Client: A phenylalanine in a loop stands out at this site on the transcriptional regulatory protein prrA from Mycobacterium kansasii.

The target is: MVETGRRRASINGIEIQLTRREFDLLAVLAQHATEILSRARLLELVWGNSHFAADTRVVDAFIDSVRSKLDLVCGPRLLHTVPSAGFVLRVQQ

The starting nanobody is: QVQLVETGGGLVQPGGSLRLSCAASGFIFDDAEMGWARQVPGKGLEWVSYIAEENIILYQDSVKGRFTISRDNAKSTVYLQMNSLKPEDTAVYYCATGNYDPSTDSDIESWGQGTQVTVSS

Predicted complex (target, then binder):
């Protein structure tokens, strides 16, 4: 269970320390749980029209960072890459 | 008040090196997204390099392997080490930050005034 209220994130009651941008990325994925979000969509939703983040590679870098932090707590069960399509937050059985 | 001050630009021969510095103030630097962009004559503004907390570092393909971004949180300073400079690297280089502003509950982008880098024989 990912909880994102009050700019805090936790999984099964274990708080996860995220930077502000990492939190925003995870929150968007959680709001769209089970939906595959493309790199372009995530860039739009999380970075808006930022001149820094005109390159979708920024999405991959932050996804990798967030995934690493999630995987430390619960293994590779929540944040998944769907090749050629994007990323999704869902529990994998 | 966010301030970003770039230094270290100048004239250098092809193959040479310069180190740009960006002194930052007026915000919490340690977890800020920082970067360098450049305005090449006759072209638009293009990003060059990006650094965030936890060593998330990106480079534009044309500078990868030649430029190195780094940060010193104790000095609130971002650096761009530019090696193997080419005439195509001639531009005004800007330091920038994308940081959360709690007073407006929103992200802000702030930019420095720029420093000229000229690579010419």
């Amino acid at each position: 269970m990912v909880e994102t209220g009050r700019r805090r994130a936790s999984i099964n009651g274990i708080e996860i320390q995220l930077t502000r941008r990492e939190f925003d990325l995870l929150a968007v994925l959680a709001q769209h749980a089970t939906e595959i979000l493309s790199r372009a969509r995530l860039l739009e939703l999380v970075w808006g029209n930022s001149h820094f983040a005109a390159d979708t590679r920024v999405v991959d870098a932050f996804i990798d960072s967030v995934r690493s932090k999630l995987d430390l707590v619960c293994g590779p069960r929540l944040l998944h890459t769907v090749p050629s399509a994007g990323f999704v937050l869902r529990v994998q059985q | 008040q966010v301030q970003l001050v770039e230094t270290g630009g100048g004239l250098v021969q092809p193959g040479g090196s310069l180190r740009l510095s960006c002194a930052a103030s007026g915000f919490i630097f340690d977890d800020a997204e920082m970067g360098w962009a450049r305005q090449v004559p006759g072209k638009g503004l293009e990003w060059v390099s990006y650094i965030a907390e936890e060593n998330i570092i990106l480079y534009q393909d044309s500078v990868k392997g030649r430029f190195t971004i780094s940060r010193d949180n104790a000095k609130s300073t971002v650096y761009l080490q530019m090696n193997s400079l080419k005439p195509e690297d001639t531009a005004v280089y800007y330091c920038a930050t994308g940081n959360y502003d709690p007073s407006t509950d929103s992200d802000i982008e702030s930019w420095g005034q720029g420093t000229q880098v000229t690579v010419s024989s």

How do they meet?

Consultant: Every structure and binding outcome here comes from prediction, not measurement. With each chain numbered sequentially, that phenylalanine is target F52. Binder Y50 rests against it and target V58 and F62, while binder E33, D105 and D107 pair with a cluster of target arginines: R7, R20 and R21.

Client: What comes of E to D at position 33, A to G at 52 and P to D at 102?

Consultant: The calculation disfavors this candidate. Originally, binder E33 pairs with target R21, binder A52 touches target F62, and binder P102 has no stable partner. No reliable arrangement emerges afterward, so contacts cannot explain the result.

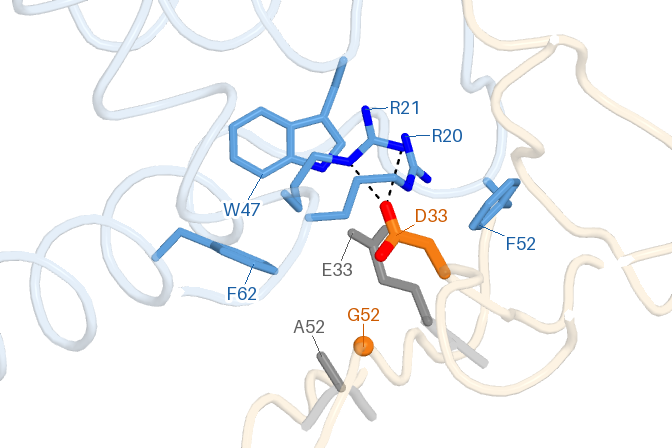
E to D at 33 and A to G at 52 near target R21 and F62, with old side chains gray, new ones orange and target residues blue. Dashes in these pictures mark polar contacts in a single prediction; some don't hold up in repeat predictions, and the text doesn't count them.

Client: And E to D at position 33 with E to N at 54?

Consultant: This pair is favored and becomes the best design so far. In CDR1, the shorter D33 keeps the salt bridge to target R21. In CDR2, N54 hydrogen-bonds to target E22 and touches F62, where glutamate had no lasting contact. Removing a negative charge near E22 may help.

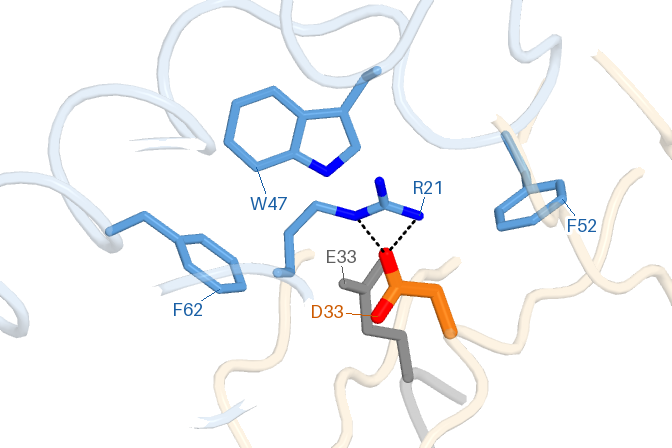
E to D at 33 beside target R21, W47 and F52.

Client: From there, N to Y at position 54 and D to E at 107?

Consultant: They are disfavored. Tyrosine trades target E22 and F62 for T19, and binder E107 reaches the backbone of target N49 and S50. Those hydrogen bonds apparently fail to compensate.

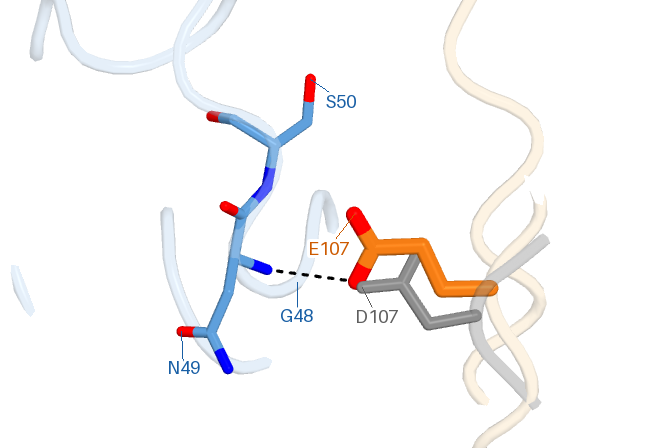
D to E at 107 beside target N49 and S50.

Client: What about A to G at position 52, E to D at 53 and G to L at 98?

Consultant: The calculation strongly favors them, and all three carry forward. Binder G52 only grazes target F62. Binder D53 gives up a salt bridge to target R7 but adds hydrogen bonds to T19 and the R21 backbone. In CDR3, L98 nestles against target R21, W47 and F52, plausibly filling space glycine left empty. The credit cannot be divided.

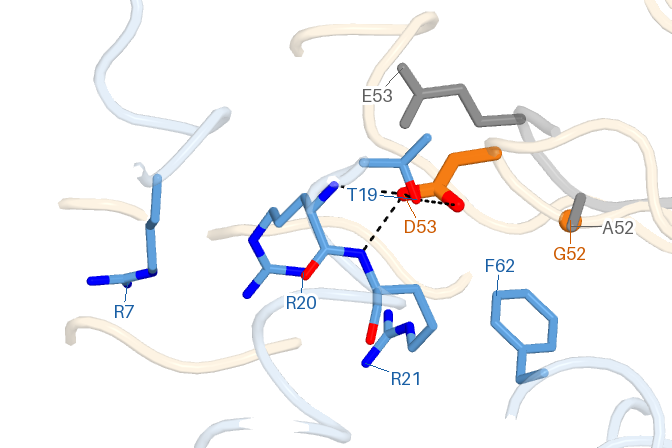
E to D at 53 and A to G at 52 near target T19, R20, R21 and F62.

Client: D to F at position 33 and L to K at 98?

Consultant: These are strongly disfavored against the new best design so far. Phenylalanine touches the target loop but cannot keep the salt bridge to target R21 or the hydrogen bond to target W47. Lysine merely brushes the surface leucine covered.

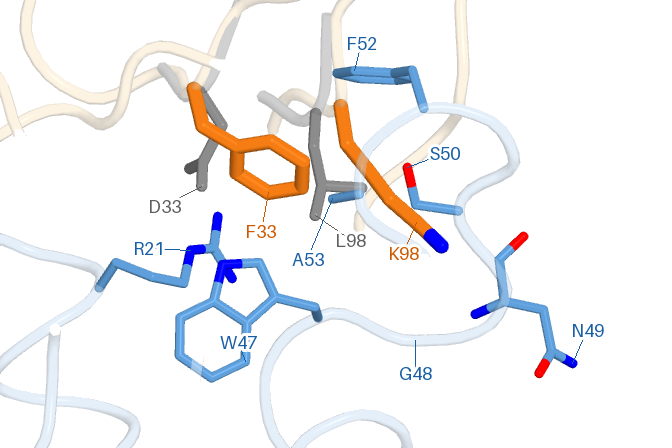
D to F at 33 and L to K at 98 near target R21, W47 and F52.

Client: How about D to E at position 33 with N to A at 54?

Consultant: That candidate is heavily disfavored. Glutamate still bonds to target R21 and W47 but leaves F52, and alanine cannot hydrogen-bond to target E22. Binder Y50 also loses its bond to target W47, suggesting that geometry matters alongside charge.

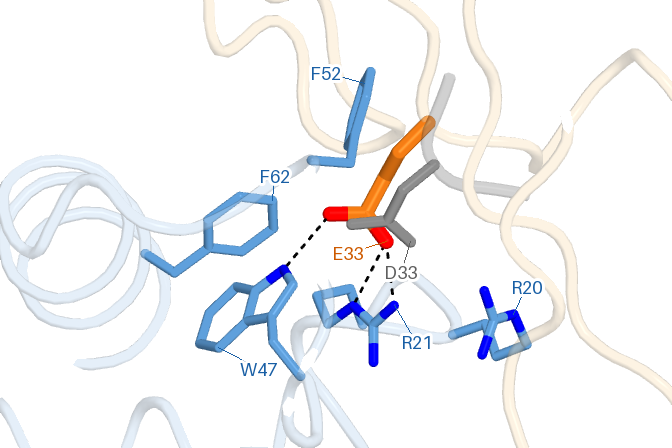
D to E at 33 beside target R21, W47 and F52.

Client: D to E at position 33, L to R at 98 and S to D at 103?

Consultant: The calculation disfavors them by a wide margin. Binder E33 again leaves target F52. Binder R98 reaches the target W47 backbone but brings positive charge near target R21, a likely repulsion. Binder position 103 stays unengaged.

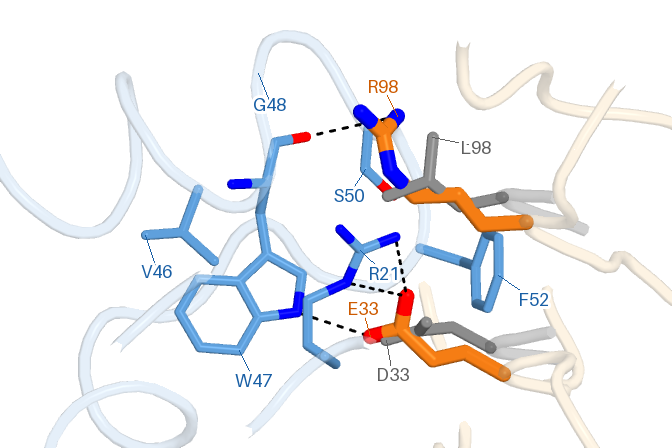
L to R at 98 and D to E at 33 near target R21, W47 and F52.

Client: D to L at position 33, Y to F at 50 and N to I at 54?

Consultant: This set is strongly disfavored. The nonpolar side chains give up polar bonds to target R21, W47 and E22, and binder D53 loses its hydrogen bonds too. Hydrophobic contact alone seems a poor substitute.

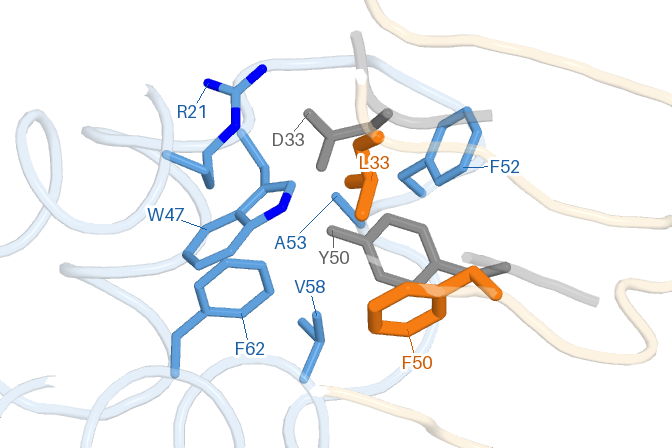
Y to F at 50 and D to L at 33 near target R21, W47, F52 and V58.

Client: G to F at position 35 and Y to W at 59?

Consultant: The calculation disfavors the pair. Binder F35 meets target F52 more fully than glycine, and binder W59 keeps a backbone bond to target R57. However, binder D61 loses its salt bridge to that arginine, which may outweigh the gain.

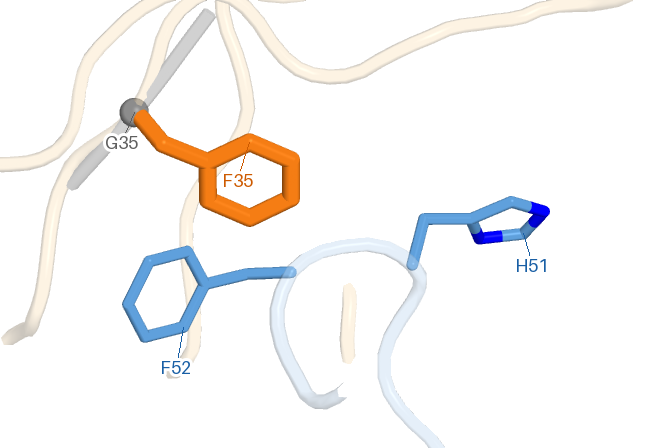
G to F at 35 beside target H51 and F52.

Client: What happens with I to N at position 28 and Y to W at 50?

Consultant: They come out disfavored. Binder position 28 has no stable partner either way. Tryptophan keeps target F52 but loses tyrosine's contacts with target W47, A53, V58 and F62, perhaps because the larger ring fits poorly.

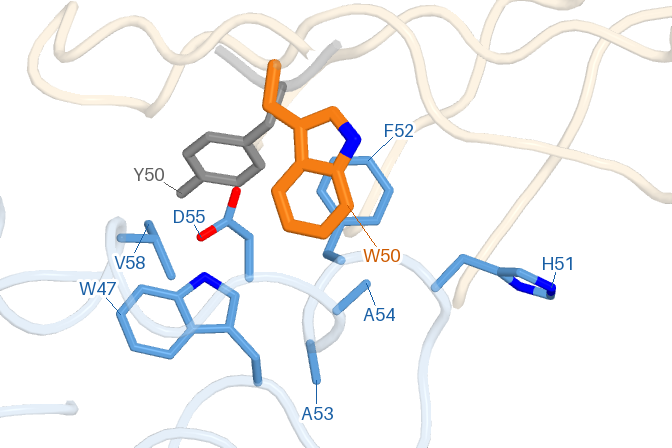
Y to W at 50 among target W47, F52, A53 and V58.

Client: D to Y at position 31, N to S at 54 and Y to D at 59?

Consultant: Together they are heavily disfavored. Binder positions 31 and 59 still contact target R20 and R57, respectively. Serine seems too short to hold target E22 and F62, and binder Y50 loses its bond to target W47.

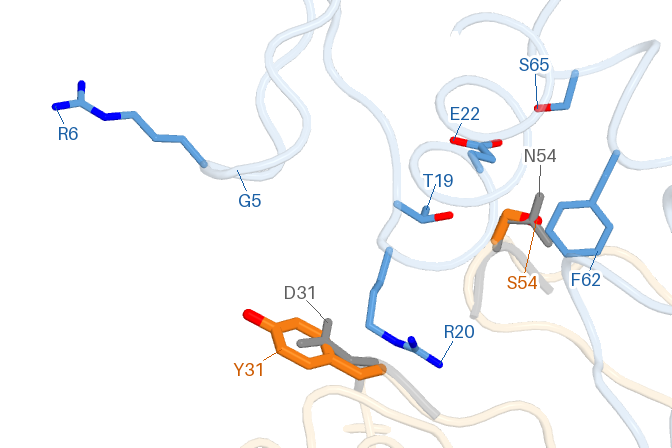
N to S at 54 and D to Y at 31 near target R20, E22 and F62.

Client: I to T at position 28, D to M at 31 and D to L at 33?

Consultant: The calculation strongly disfavors this candidate. Binder T28 stays unengaged, and M31 still touches target R20. Leucine lies against target R21 and F52 without aspartate's salt bridge or hydrogen bond, the likeliest cost.

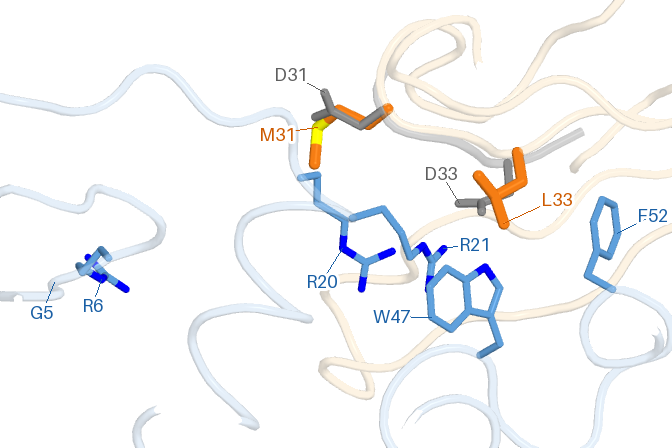
D to L at 33 and D to M at 31 near target R20, R21 and W47.

Client: S to W at position 106 and E to V at 109?

Consultant: These are disfavored by a large margin. Neither residue at binder position 106 settles on the target. Valine still touches target S50 but loses F52 and the hydrogen bonds to S50 and H51, which probably anchor CDR3.

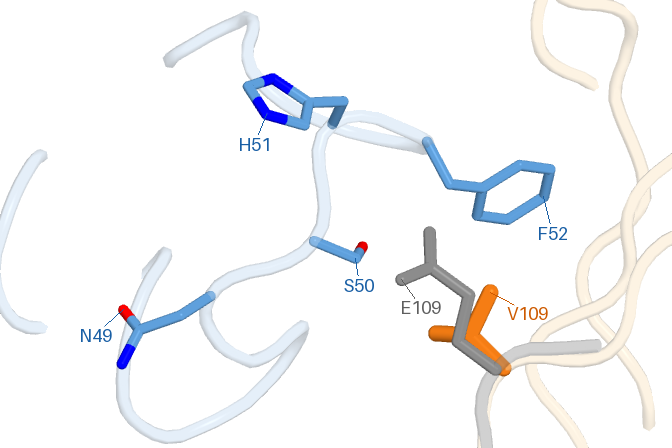
E to V at 109 beside target S50, H51 and F52.

Client: L to K at position 98 with Y to F at 100?

Consultant: That pair is disfavored. Phenylalanine preserves contact with target R20. Lysine makes hydrogen bonds involving backbone atoms and keeps target F52, but loses leucine's snug fit against target R21 and W47. This patch seems to prefer a nonpolar side chain.

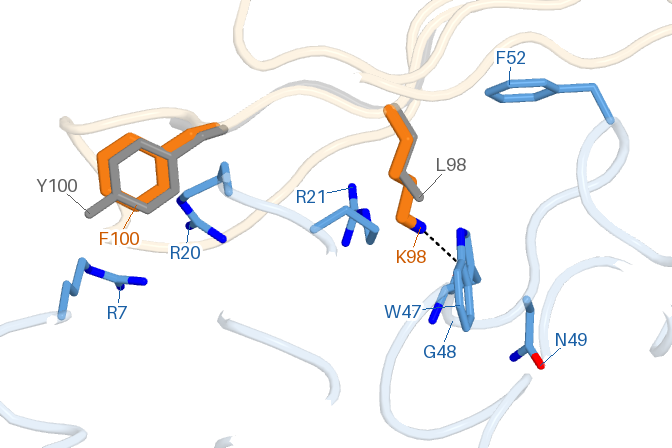
L to K at 98 and Y to F at 100 near target R20, R21, W47 and F52.

Client: Y to E at position 100 and E to Y at 109?

Consultant: The calculation strongly disfavors them. Binder E100 gains salt bridges to target R7 and R20, while binder D105 loses its own to R7. Binder Y109 bonds to the target loop's backbone but no longer to the S50 and H51 side chains. These mixed changes do not clearly explain so large a drop.

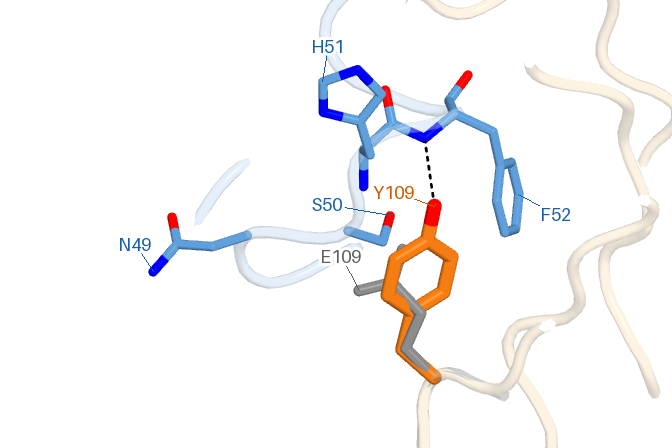
E to Y at 109 beside target S50, H51 and F52.

Client: Y to L at position 100 and I to R at 108?

Consultant: This candidate is favored and becomes the best design so far. Leucine lies against target R20 as tyrosine did, and binder position 108 remains without a stable partner. Binder D31 gains a backbone bond to target R20, and binder L98 shifts from target R21 to S50, so the benefit may be indirect.

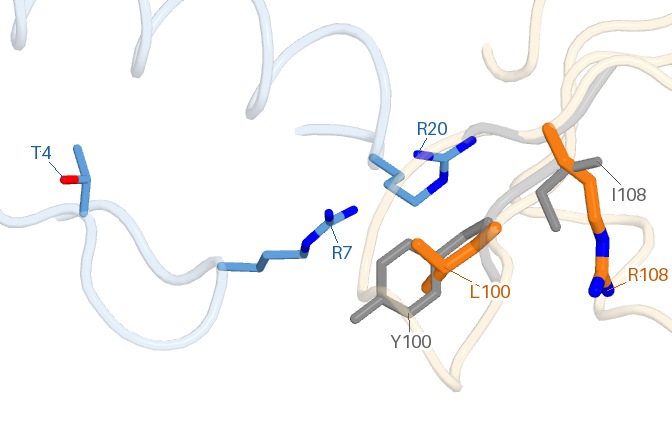
Y to L at 100 and I to R at 108, shown with target R7 and R20.

Client: L to G at position 98 and T to I at 104?

Consultant: They are strongly disfavored. Glycine gives up close contact with target W47, S50 and F52, probably leaving a gap. Binder position 104 engages nothing consistently, before or after.

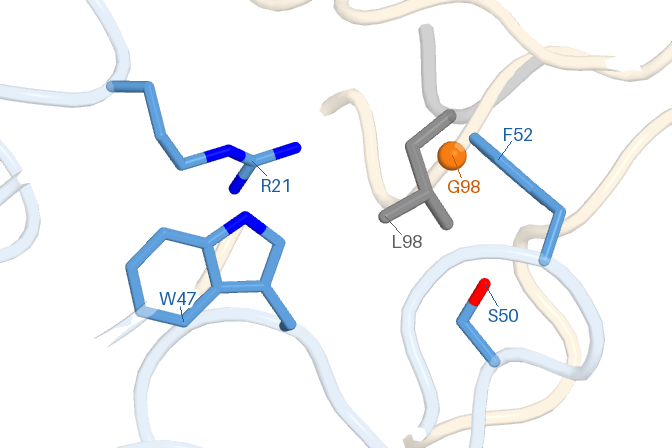
L to G at 98 beside target W47, S50 and F52.

Client: Which design is best overall?

Consultant: The one carrying D33, G52, D53, N54, L98, L100 and R108, which the calculation strongly favors over the start: QVQLVETGGGLVQPGGSLRLSCAASGFIFDDADMGWARQVPGKGLEWVSYIGDNNIILYQDSVKGRFTISRDNAKSTVYLQMNSLKPEDTAVYYCATLNLDPSTDSDRESWGQGTQVTVSS

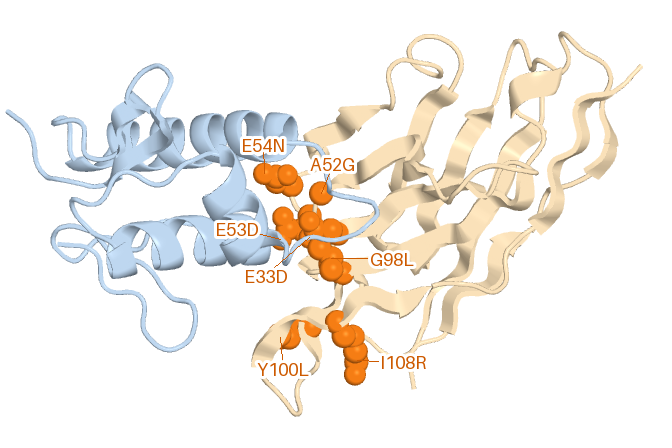
The whole complex, with the target pale blue, the binder pale orange and side chains that differ from the start as orange spheres.

Client: What does this target want from a binder?

Consultant: The predictions favor covering target F52 and its neighbors with a tyrosine at binder position 50 and a leucine at 98. Around them, they favor well-placed polar groups: binder D33 for target R21 and W47, D53 for target T19 and the adjoining backbone, N54 for target E22, and E109 for target S50 and H51. Binder aspartates at 61, 105 and 107 pair with target arginines, and leucine suffices at 100.

Because replacements come in groups, these individual preferences are inferences. The predictions argue against longer or nonpolar residues at binder position 33, other aromatics at 50, glycine or positive charge at 98, and giving up the hydrogen bonds of N54 or E109.